# Side-chain recognition between an antibody Fv and an anti-anti-sigma factor

The target was an anti-anti-sigma factor from Streptomyces sp. TLI_171: MLVGEEAVVSGHRLKASTRRVGPMVVCSFSGDVVQEAAAVAENVLDKALAEEPAVLGVDLSGVGLFTSTGLNVLIQVRKRAAATEIPLVLIAPSLGVRRVLELTETGFLFPAFDTAEQAVSGLDGLTGGRGAV

The starting Fv, with heavy (HC) and light (LC) chains each numbered sequentially, was: VH: DVQLQESGPSLVKPSQTLSLTCSVTGDSITKGSSSWIRKFPGNRLEYMGYVNSGGVILYNPSLKSRISITRDTSKNQYYLDLNSVTTEDTATYYCANRGGAYWGQGTLVTVSA VL: DIVLTQSPATLSVTPGNSVSLSCRASQSIFGFLHWYQQKSHESPRLLIKAADELESGIPSRFSGSGSGTDFTLSINSVETEDFGMYFCQQFASSGRTFGGGTKLEIK

Computed backbone of the complex, before any changes:
């Protein structure tokens, strides 16, 4: 059963749910990842990481506003995941997410896939995913 | 203080199954990944596979048809079985935990008739 | 398989000098790379996580850098206990391949 969390920030809600896709755990976000939602986003990702999946997937297809705060959450969780040999990958990052990654020149940190299924099938070829920019 | 210790035979005949045990003290094997790595003569290292804290297994694709990694959380041990060994499987076998933070001392296994 | 090519194969250095060791991946591994040290008759020791994060308890004279395909391990002011083998290892694929190693030896 998927579990969702909500945060109300600046008149927006951030919803999250977590699911398993084979050896991957995927956290899906919908809404805005701004300063007030950062703790919710980070907590969801850290809980998923604690399950020690082979890959941690972050589905950002439903994300509207995405700021440097959202990027910092991704970077910090990526560092913690990599410390235990768990790659963090992006799934279907929205236009807003891609623009922030491009502007900050951080897209090279994140393999990106169009679907979770593609990320799973590319497990031995994570480099087959595009940089998130 | 976390310690890992490999145990098992030092000599195995070709075509047999190589079976090793990693005994872990000072921490639960359920708190991180448990992996097997081997070092061949000539200093070449090969990652063989792991089982994570949740029991998910990932094998090196080159070994997938003959490797099995299992664990017994009540004994705080995990195991390597490598089937159908040849002399090319002669190596020092290491167990490692928590993403390579802790390693056993290694055990040399020779495959010889 | 992702091939990691380490260079040089052997590096002779006088203690007190600084060195850089190279690891090159056959395709992008984004930053999913660890560095290990292995001294004679010892088990491997994790030095650097995820290209640039120093492992707890490792001296600050060690540092890592790089992303994509080109990675560097730097040792500022080499000490006598630093001599031994150095390996890079990628975790961008389930094969989790290692480089062939660089031997750091006293000049």
């Amino acid at each position: 059963m998927l579990v969702g969390e909500e945060a109300v920030v600046s008149g927006h809600r951030l919803k999250a749910s977590t699911r398993r896709v084979g050896p991957m755990v995927v956290c899906s976000f919908s809404g805005d990842v701004v300063q007030e939602a950062a703790a919710v986003a980070e907590n969801v990702l850290d809980k998923a990481l604690a399950e020690e999946p082979a890959v941690l997937g972050v589905d950002l297809s439903g994300v509207g506003l995405f700021t440097s705060t959202g990027l910092n959450v991704l970077i910090q969780v990526r560092k913690r995941a990599a410390a235990t040999e768990i790659p963090l990958v992006l799934i279907a990052p929205s236009l807003g997410v891609r623009r922030v990654l491009e502007l900050t020149e951080t897209g090279f940190l994140f393999p990106a896939f169009d679907t979770a299924e593609q990320a799973v099938s590319g497990l031995d070829g994570l480099t087959g995913g595009r940089g998130a920019v | 203080d976390v310690q890992l210790q490999e145990s098992g035979p030092s000599l195995v005949k070709p075509s047999q199954t190589l079976s090793l045990t990693c005994s872990v003290t000072g921490d639960s094997i359920t708190k991180g990944s448990s992996s097997w790595i081997r070092k061949f003569p000539g200093n070449r290292l090969e990652y063989m596979g792991y089982v994570n804290s949740g029991g998910v297994i990932l094998y090196n694709p080159s070994l997938k048809s003959r490797i099995s990694i299992t664990r017994d959380t009540s004994k705080n041990q995990y195991y390597l079985d490598l089937n159908s060994v040849t002399t090319e499987d002669t190596a020092t076998y290491y167990c490692a935990n928590r993403g390579g933070a802790y390693w056993g001392q290694g055990t040399l296994v020779t495959v010889s008739a | 398989d992702i091939v990691l090519t380490q260079s040089p194969a052997t590096l002779s250095v006088t203690p007190g000098n600084s060195v850089s060791l190279s690891c090159r991946a056959s395709q992008s591994i984004f930053g999913f790379l660890h560095w290990y040290q292995q001294k004679s008759h010892e088990s491997p020791r994790l030095l650097i996580k995820a290209a640039d994060e120093l492992e707890s308890g490792i001296p600050s004279r060690f540092s890592g850098s790089g992303s994509g395909t080109d990675f560097t391990l730097s040792i500022n002011s080499v000490e006598t206990e630093d001599f031994g083998m150095y390996f890079c290892q990628q975790f961008a694929s389930s094969g989790r391949t290692f480089g062939g190693g660089t031997k750091l030896e006293i000049k």

All structures and effects on binding described here were computed, and none has been tested by experiment.

## HC CDR2 and LC CDR3

The first variant carried HC N52H. The original asparagine lay against target E52 and hydrogen-bonded to its backbone. Predicted affinity was essentially unchanged, so the starting design remained the reference, the best design so far. The histidine only grazed target R20, E52 and A54. Elsewhere, LC Q27 lost target T127, but new contacts appeared, including hydrogen bonds from HC S53 to the target E51 backbone and from LC Q89 to target E85. Gains and losses may have balanced.

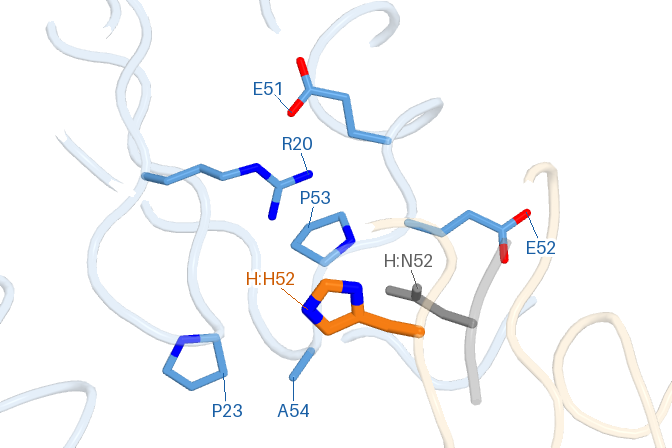
HC N52H is shown near target R20, E51, E52 and A54, with the old side chain gray, the new one orange and the target residues blue. These views use one predicted model apiece and draw its polar contacts as dashes; the description keeps to bonds found in a majority of the models.

LC F91K replaced a CDR3 phenylalanine that rested on target A82, E85 and P87. The variant was a far poorer predicted binder and was set aside. It could not be placed reliably on the target. Although lysine might seem a partner for target E85, this site probably needed the ring's broad nonpolar face and penalized a partly buried charge.

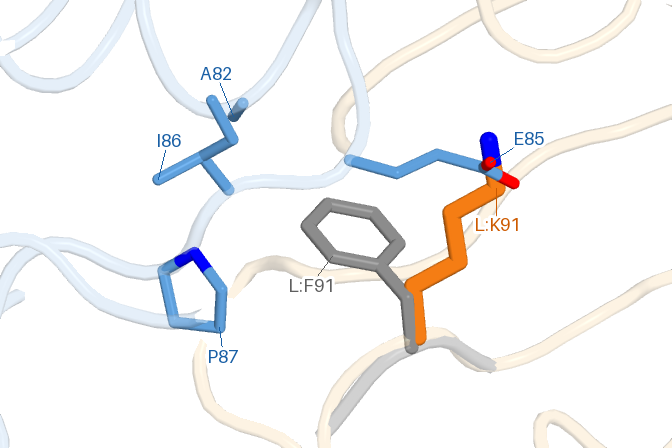
LC F91K is laid onto the reference pose beside target A82, E85, I86 and P87.

LC A92H/R96T altered the same loop. The alanine had lightly brushed target L123 and L126, while the arginine formed a salt bridge with target E85 and a hydrogen bond to its backbone. Together the substitutions were predicted to destabilize the complex, and neither was kept. The Fv adopted a different pose, with LC H92 against target F108 and L109 and LC T96 without a lasting partner. Either the added bulk or the lost charge pair could have contributed.

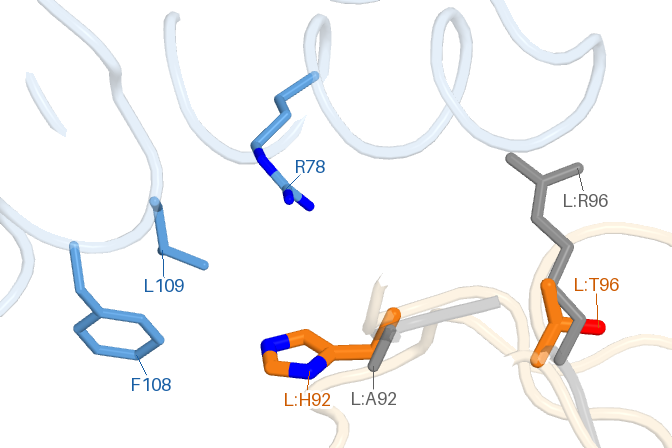
LC A92H/R96T is shown with target R78, F108 and L109, the earlier binder superimposed on the variant's pose.

HC Y50M exchanged a CDR2 tyrosine that only skimmed target P53 and A54. Predicted affinity stayed about level, and tyrosine was retained. Methionine made similarly faint contact with target A54, suggesting that this position contributed little in that reference.

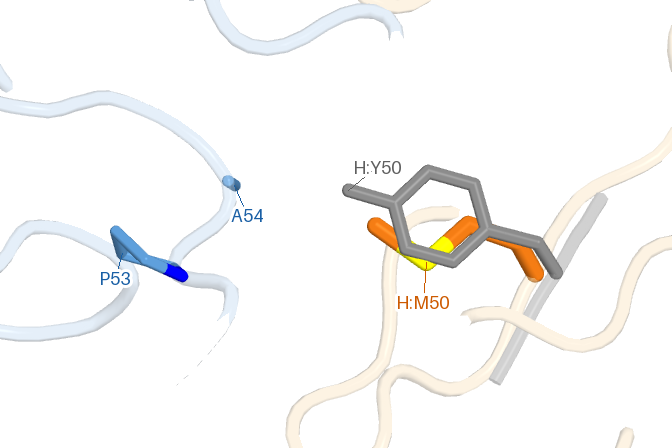
HC Y50M is shown beside target P53 and A54.

## The CDR3 loops around target T84 to P87

HC G99A added a methyl group to a CDR3 glycine at the fringe of target E85. Predicted affinity was higher, and the variant became the reference. The alanine settled against target T84 and E85, where a helix gives way to a loop. It probably filled a small gap, and may also have reduced the backbone flexibility that glycine allows.

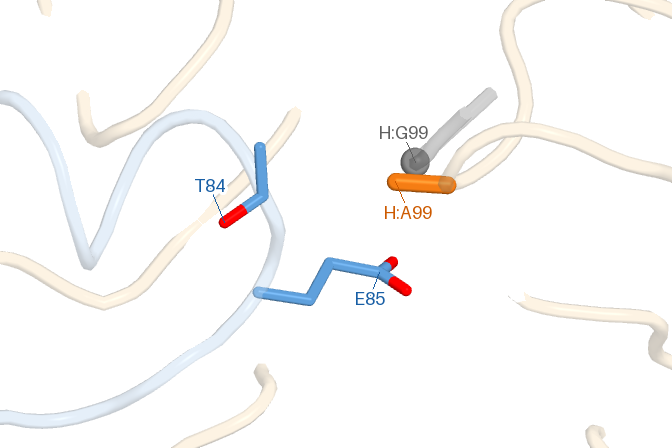
HC G99A is shown with target T84 and E85.

On that background, LC A92L enlarged an alanine that scarcely reached target L123. This substitution was predicted to stabilize the complex and was carried forward with HC G99A. Leucine spanned target P87 and L123, plausibly because its branched hydrocarbon suited both nonpolar surfaces. The gain may also have come from adjustments elsewhere: LC F91 reached target I86, while HC Y50 and HC N52 gained hydrogen bonds to the backbones of target A54 and E51, respectively.

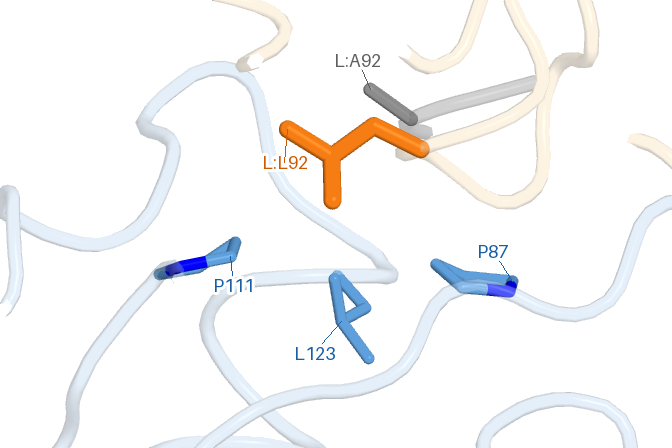
LC A92L is shown among target P87, P111 and L123.

LC R96N shortened and neutralized an arginine that, in the updated reference, hydrogen-bonded to the backbone of target A54. The result was a comparable predicted binder, and the reference stood. Asparagine found no steady contact, and the Fv took a different pose. The arginine thus appeared replaceable, although the shift obscured what its hydrogen bond had been worth.

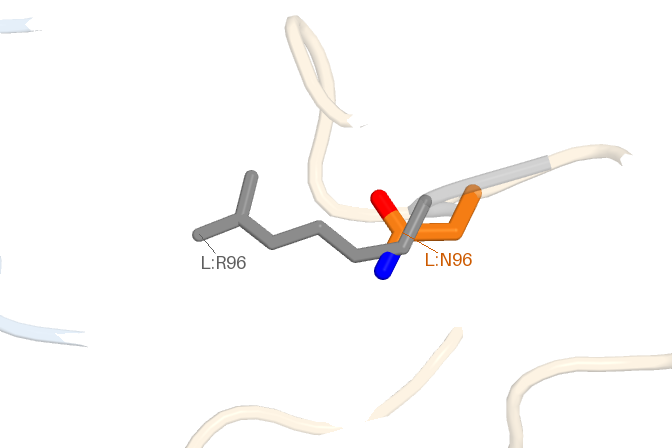
LC R96N is shown with the earlier binder laid onto the variant's pose and no target residue near enough to draw.

## LC CDR1 and HC CDR3

The next variant combined HC R98K with LC F32P. The arginine had no persistent target contact, whereas the phenylalanine nestled among target R78, A82, P87 and P111. Predicted affinity was much lower, and both substitutions were dropped. No dependable pose emerged. Proline was the likelier cause, since it removed an aromatic surface and could distort the loop, but its effect was not separated from that of the lysine.

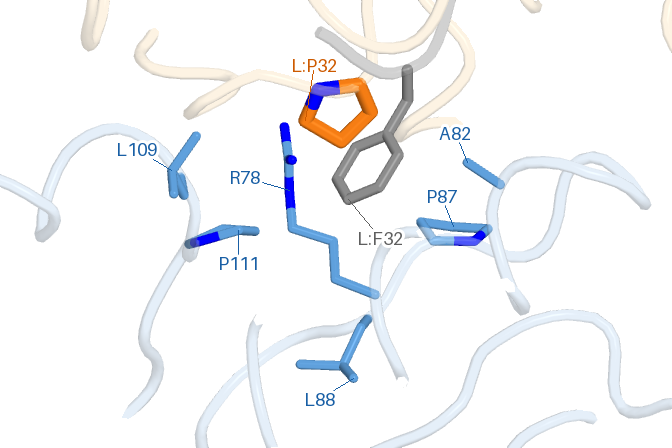
LC F32P is shown with target R78, A82, P87, L88, L109 and P111.

LC F30R replaced a ring that lay across target F108, L109, F110, P111, R130 and G131; the residue's backbone also hydrogen-bonded to target R78. The substitution was predicted to leave the stability of the complex about the same and was not adopted. The arginine met target I75 in a different pose. That alternative arrangement may have compensated, so the result did not show that arginine suited the original, largely nonpolar patch.

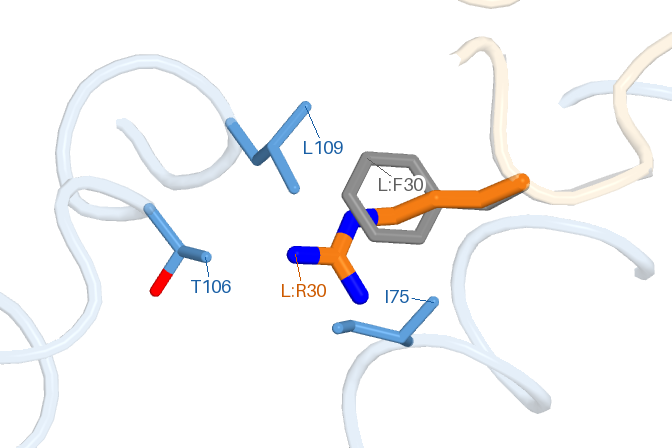
LC F30R is shown near target I75, T106 and L109, with the earlier binder superimposed on the variant's pose.

LC Q27F changed a glutamine that leaned on target T127 and hydrogen-bonded to the backbones of target L126 and G128. This variant was a poorer predicted binder, so glutamine stayed. The ring contacted target L126 and A132, and LC I2 also reached target L126. The added nonpolar contact apparently did not repay the loss of hydrogen bonds that a phenyl ring cannot make.

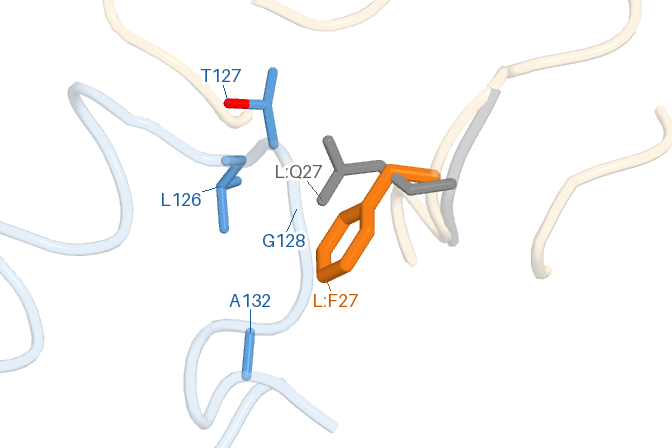
LC Q27F is shown beside target L126, T127, G128 and A132.

## The surfaces around target D124 and P87

HC L58M was paired with LC S94V. The leucine had rested on target A54, and the serine had hydrogen-bonded to target D124 while pairing backbone to backbone with target L123. The combination was predicted to destabilize the complex and was discarded. Methionine held no steady contact, and valine merely brushed target T127. HC Y50 and LC R96 lost their hydrogen bonds to target A54, and LC F30 left target F108. Removing the serine hydroxyl was a plausible cost, but so was the loosening around target A54.

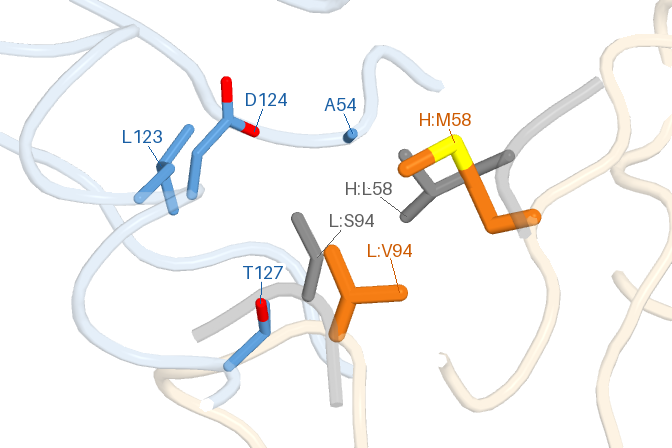
LC S94V and HC L58M are shown with target A54, L123, D124 and T127.

LC F32Y added a hydroxyl to the ring seated among target R78, A82, P87 and P111. Little changed in predicted affinity, and phenylalanine was kept. Tyrosine preserved those contacts and hydrogen-bonded to the target L88 backbone, while LC F30 lost target F108. The new bond may only have offset that loss and the cost of taking the hydroxyl out of water.

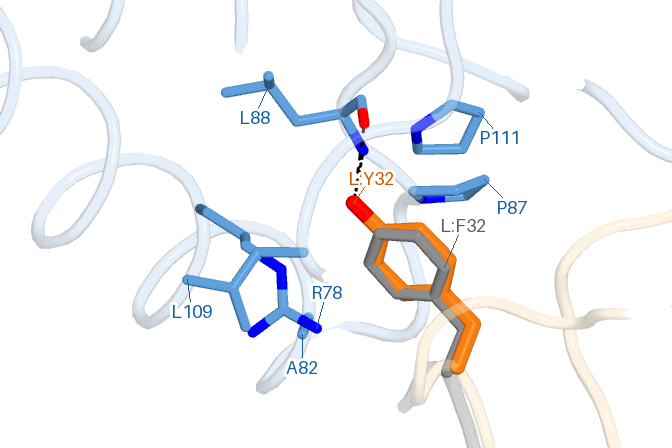
LC F32Y is shown among target R78, A82, P87, L88 and P111.

HC S34W and LC S94T were introduced together. The HC serine had no regular contact with the target, while the LC serine made the hydrogen bonds to target L123 and D124. The variant was a better predicted binder and became the reference. Threonine preserved those bonds, unlike the similarly shaped valine, consistent with a role for the hydroxyl. Tryptophan made no steady target contact, yet HC R98 gained a salt bridge to target E85. LC F32 also traded target A82 for L88, and LC F30 lost target F108. The tryptophan might have repositioned neighboring loops, but the contacts at the substituted positions did not explain the gain, and neither substitution could be credited alone.

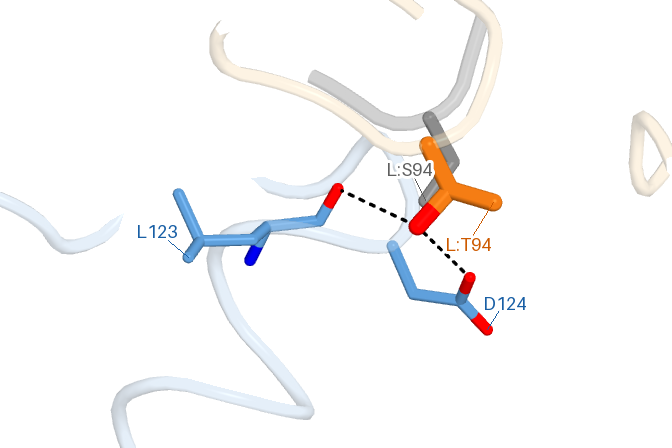
LC S94T is shown beside target L123 and D124.

LC F91R replaced the phenylalanine that by then covered target A82, E85, I86 and P87. Predicted affinity was far lower, and the substitution was rejected. As with lysine, modeling gave no trustworthy placement. Both results suggested that a flexible cation could not stand in for the ring, even next to target E85.

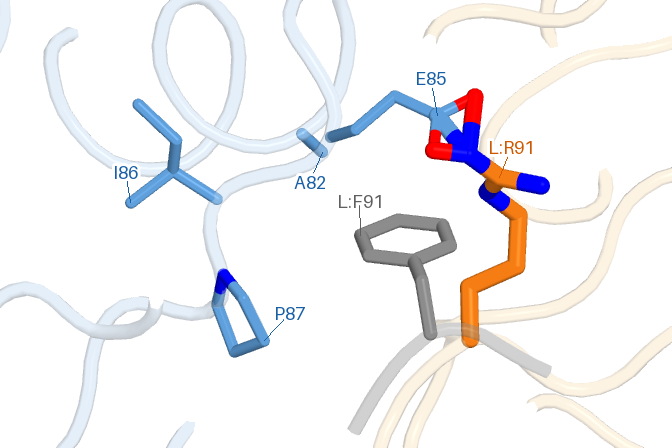
LC F91R is shown with target A82, E85, I86 and P87.

## The interface as a whole

The best design combined HC S34W/G99A with LC A92L/S94T and was a far better predicted binder than the starting Fv, with a confidently modeled interface: VH: DVQLQESGPSLVKPSQTLSLTCSVTGDSITKGSWSWIRKFPGNRLEYMGYVNSGGVILYNPSLKSRISITRDTSKNQYYLDLNSVTTEDTATYYCANRAGAYWGQGTLVTVSA VL: DIVLTQSPATLSVTPGNSVSLSCRASQSIFGFLHWYQQKSHESPRLLIKAADELESGIPSRFSGSGSGTDFTLSINSVETEDFGMYFCQQFLSTGRTFGGGTKLEIK

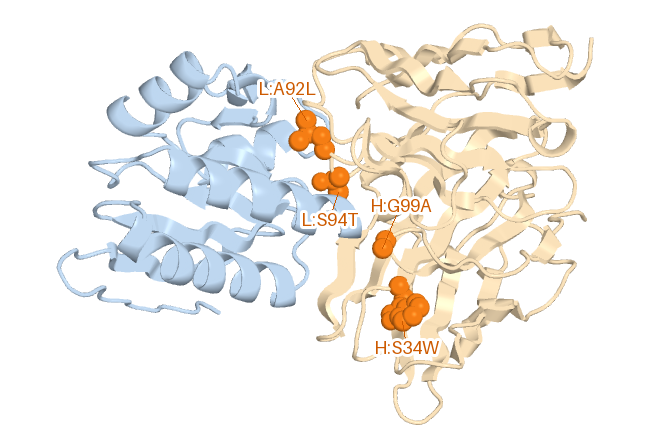
The whole final complex is shown with the target pale blue, the binder pale orange and the side chains that differ from the start as orange spheres.

The predictions favored a nonpolar center around target P87, built from phenylalanine at LC 91, phenylalanine or tyrosine at LC 32 and leucine at LC 92, with alanine at HC 99 against target T84. Around it they favored polar partners: glutamine at LC 27 near target T127, and a small hydroxyl-bearing residue at LC 94 for target D124, best as threonine accompanied by HC W34. In the final model, HC R98 and LC R96 paired with target E85, and HC S33, N52 and S53 held target E52, although HC 52 and LC 96 had each tolerated a replacement earlier.

The predictions argued most strongly against a positive charge at LC 91 and, with the caveat of a paired substitution, proline at LC 32. Added nonpolar bulk was favored where a small residue barely reached the target, as at HC 99 and LC 92, and disfavored in the variants where it displaced hydrogen bonds, as at LC 27 and LC 94.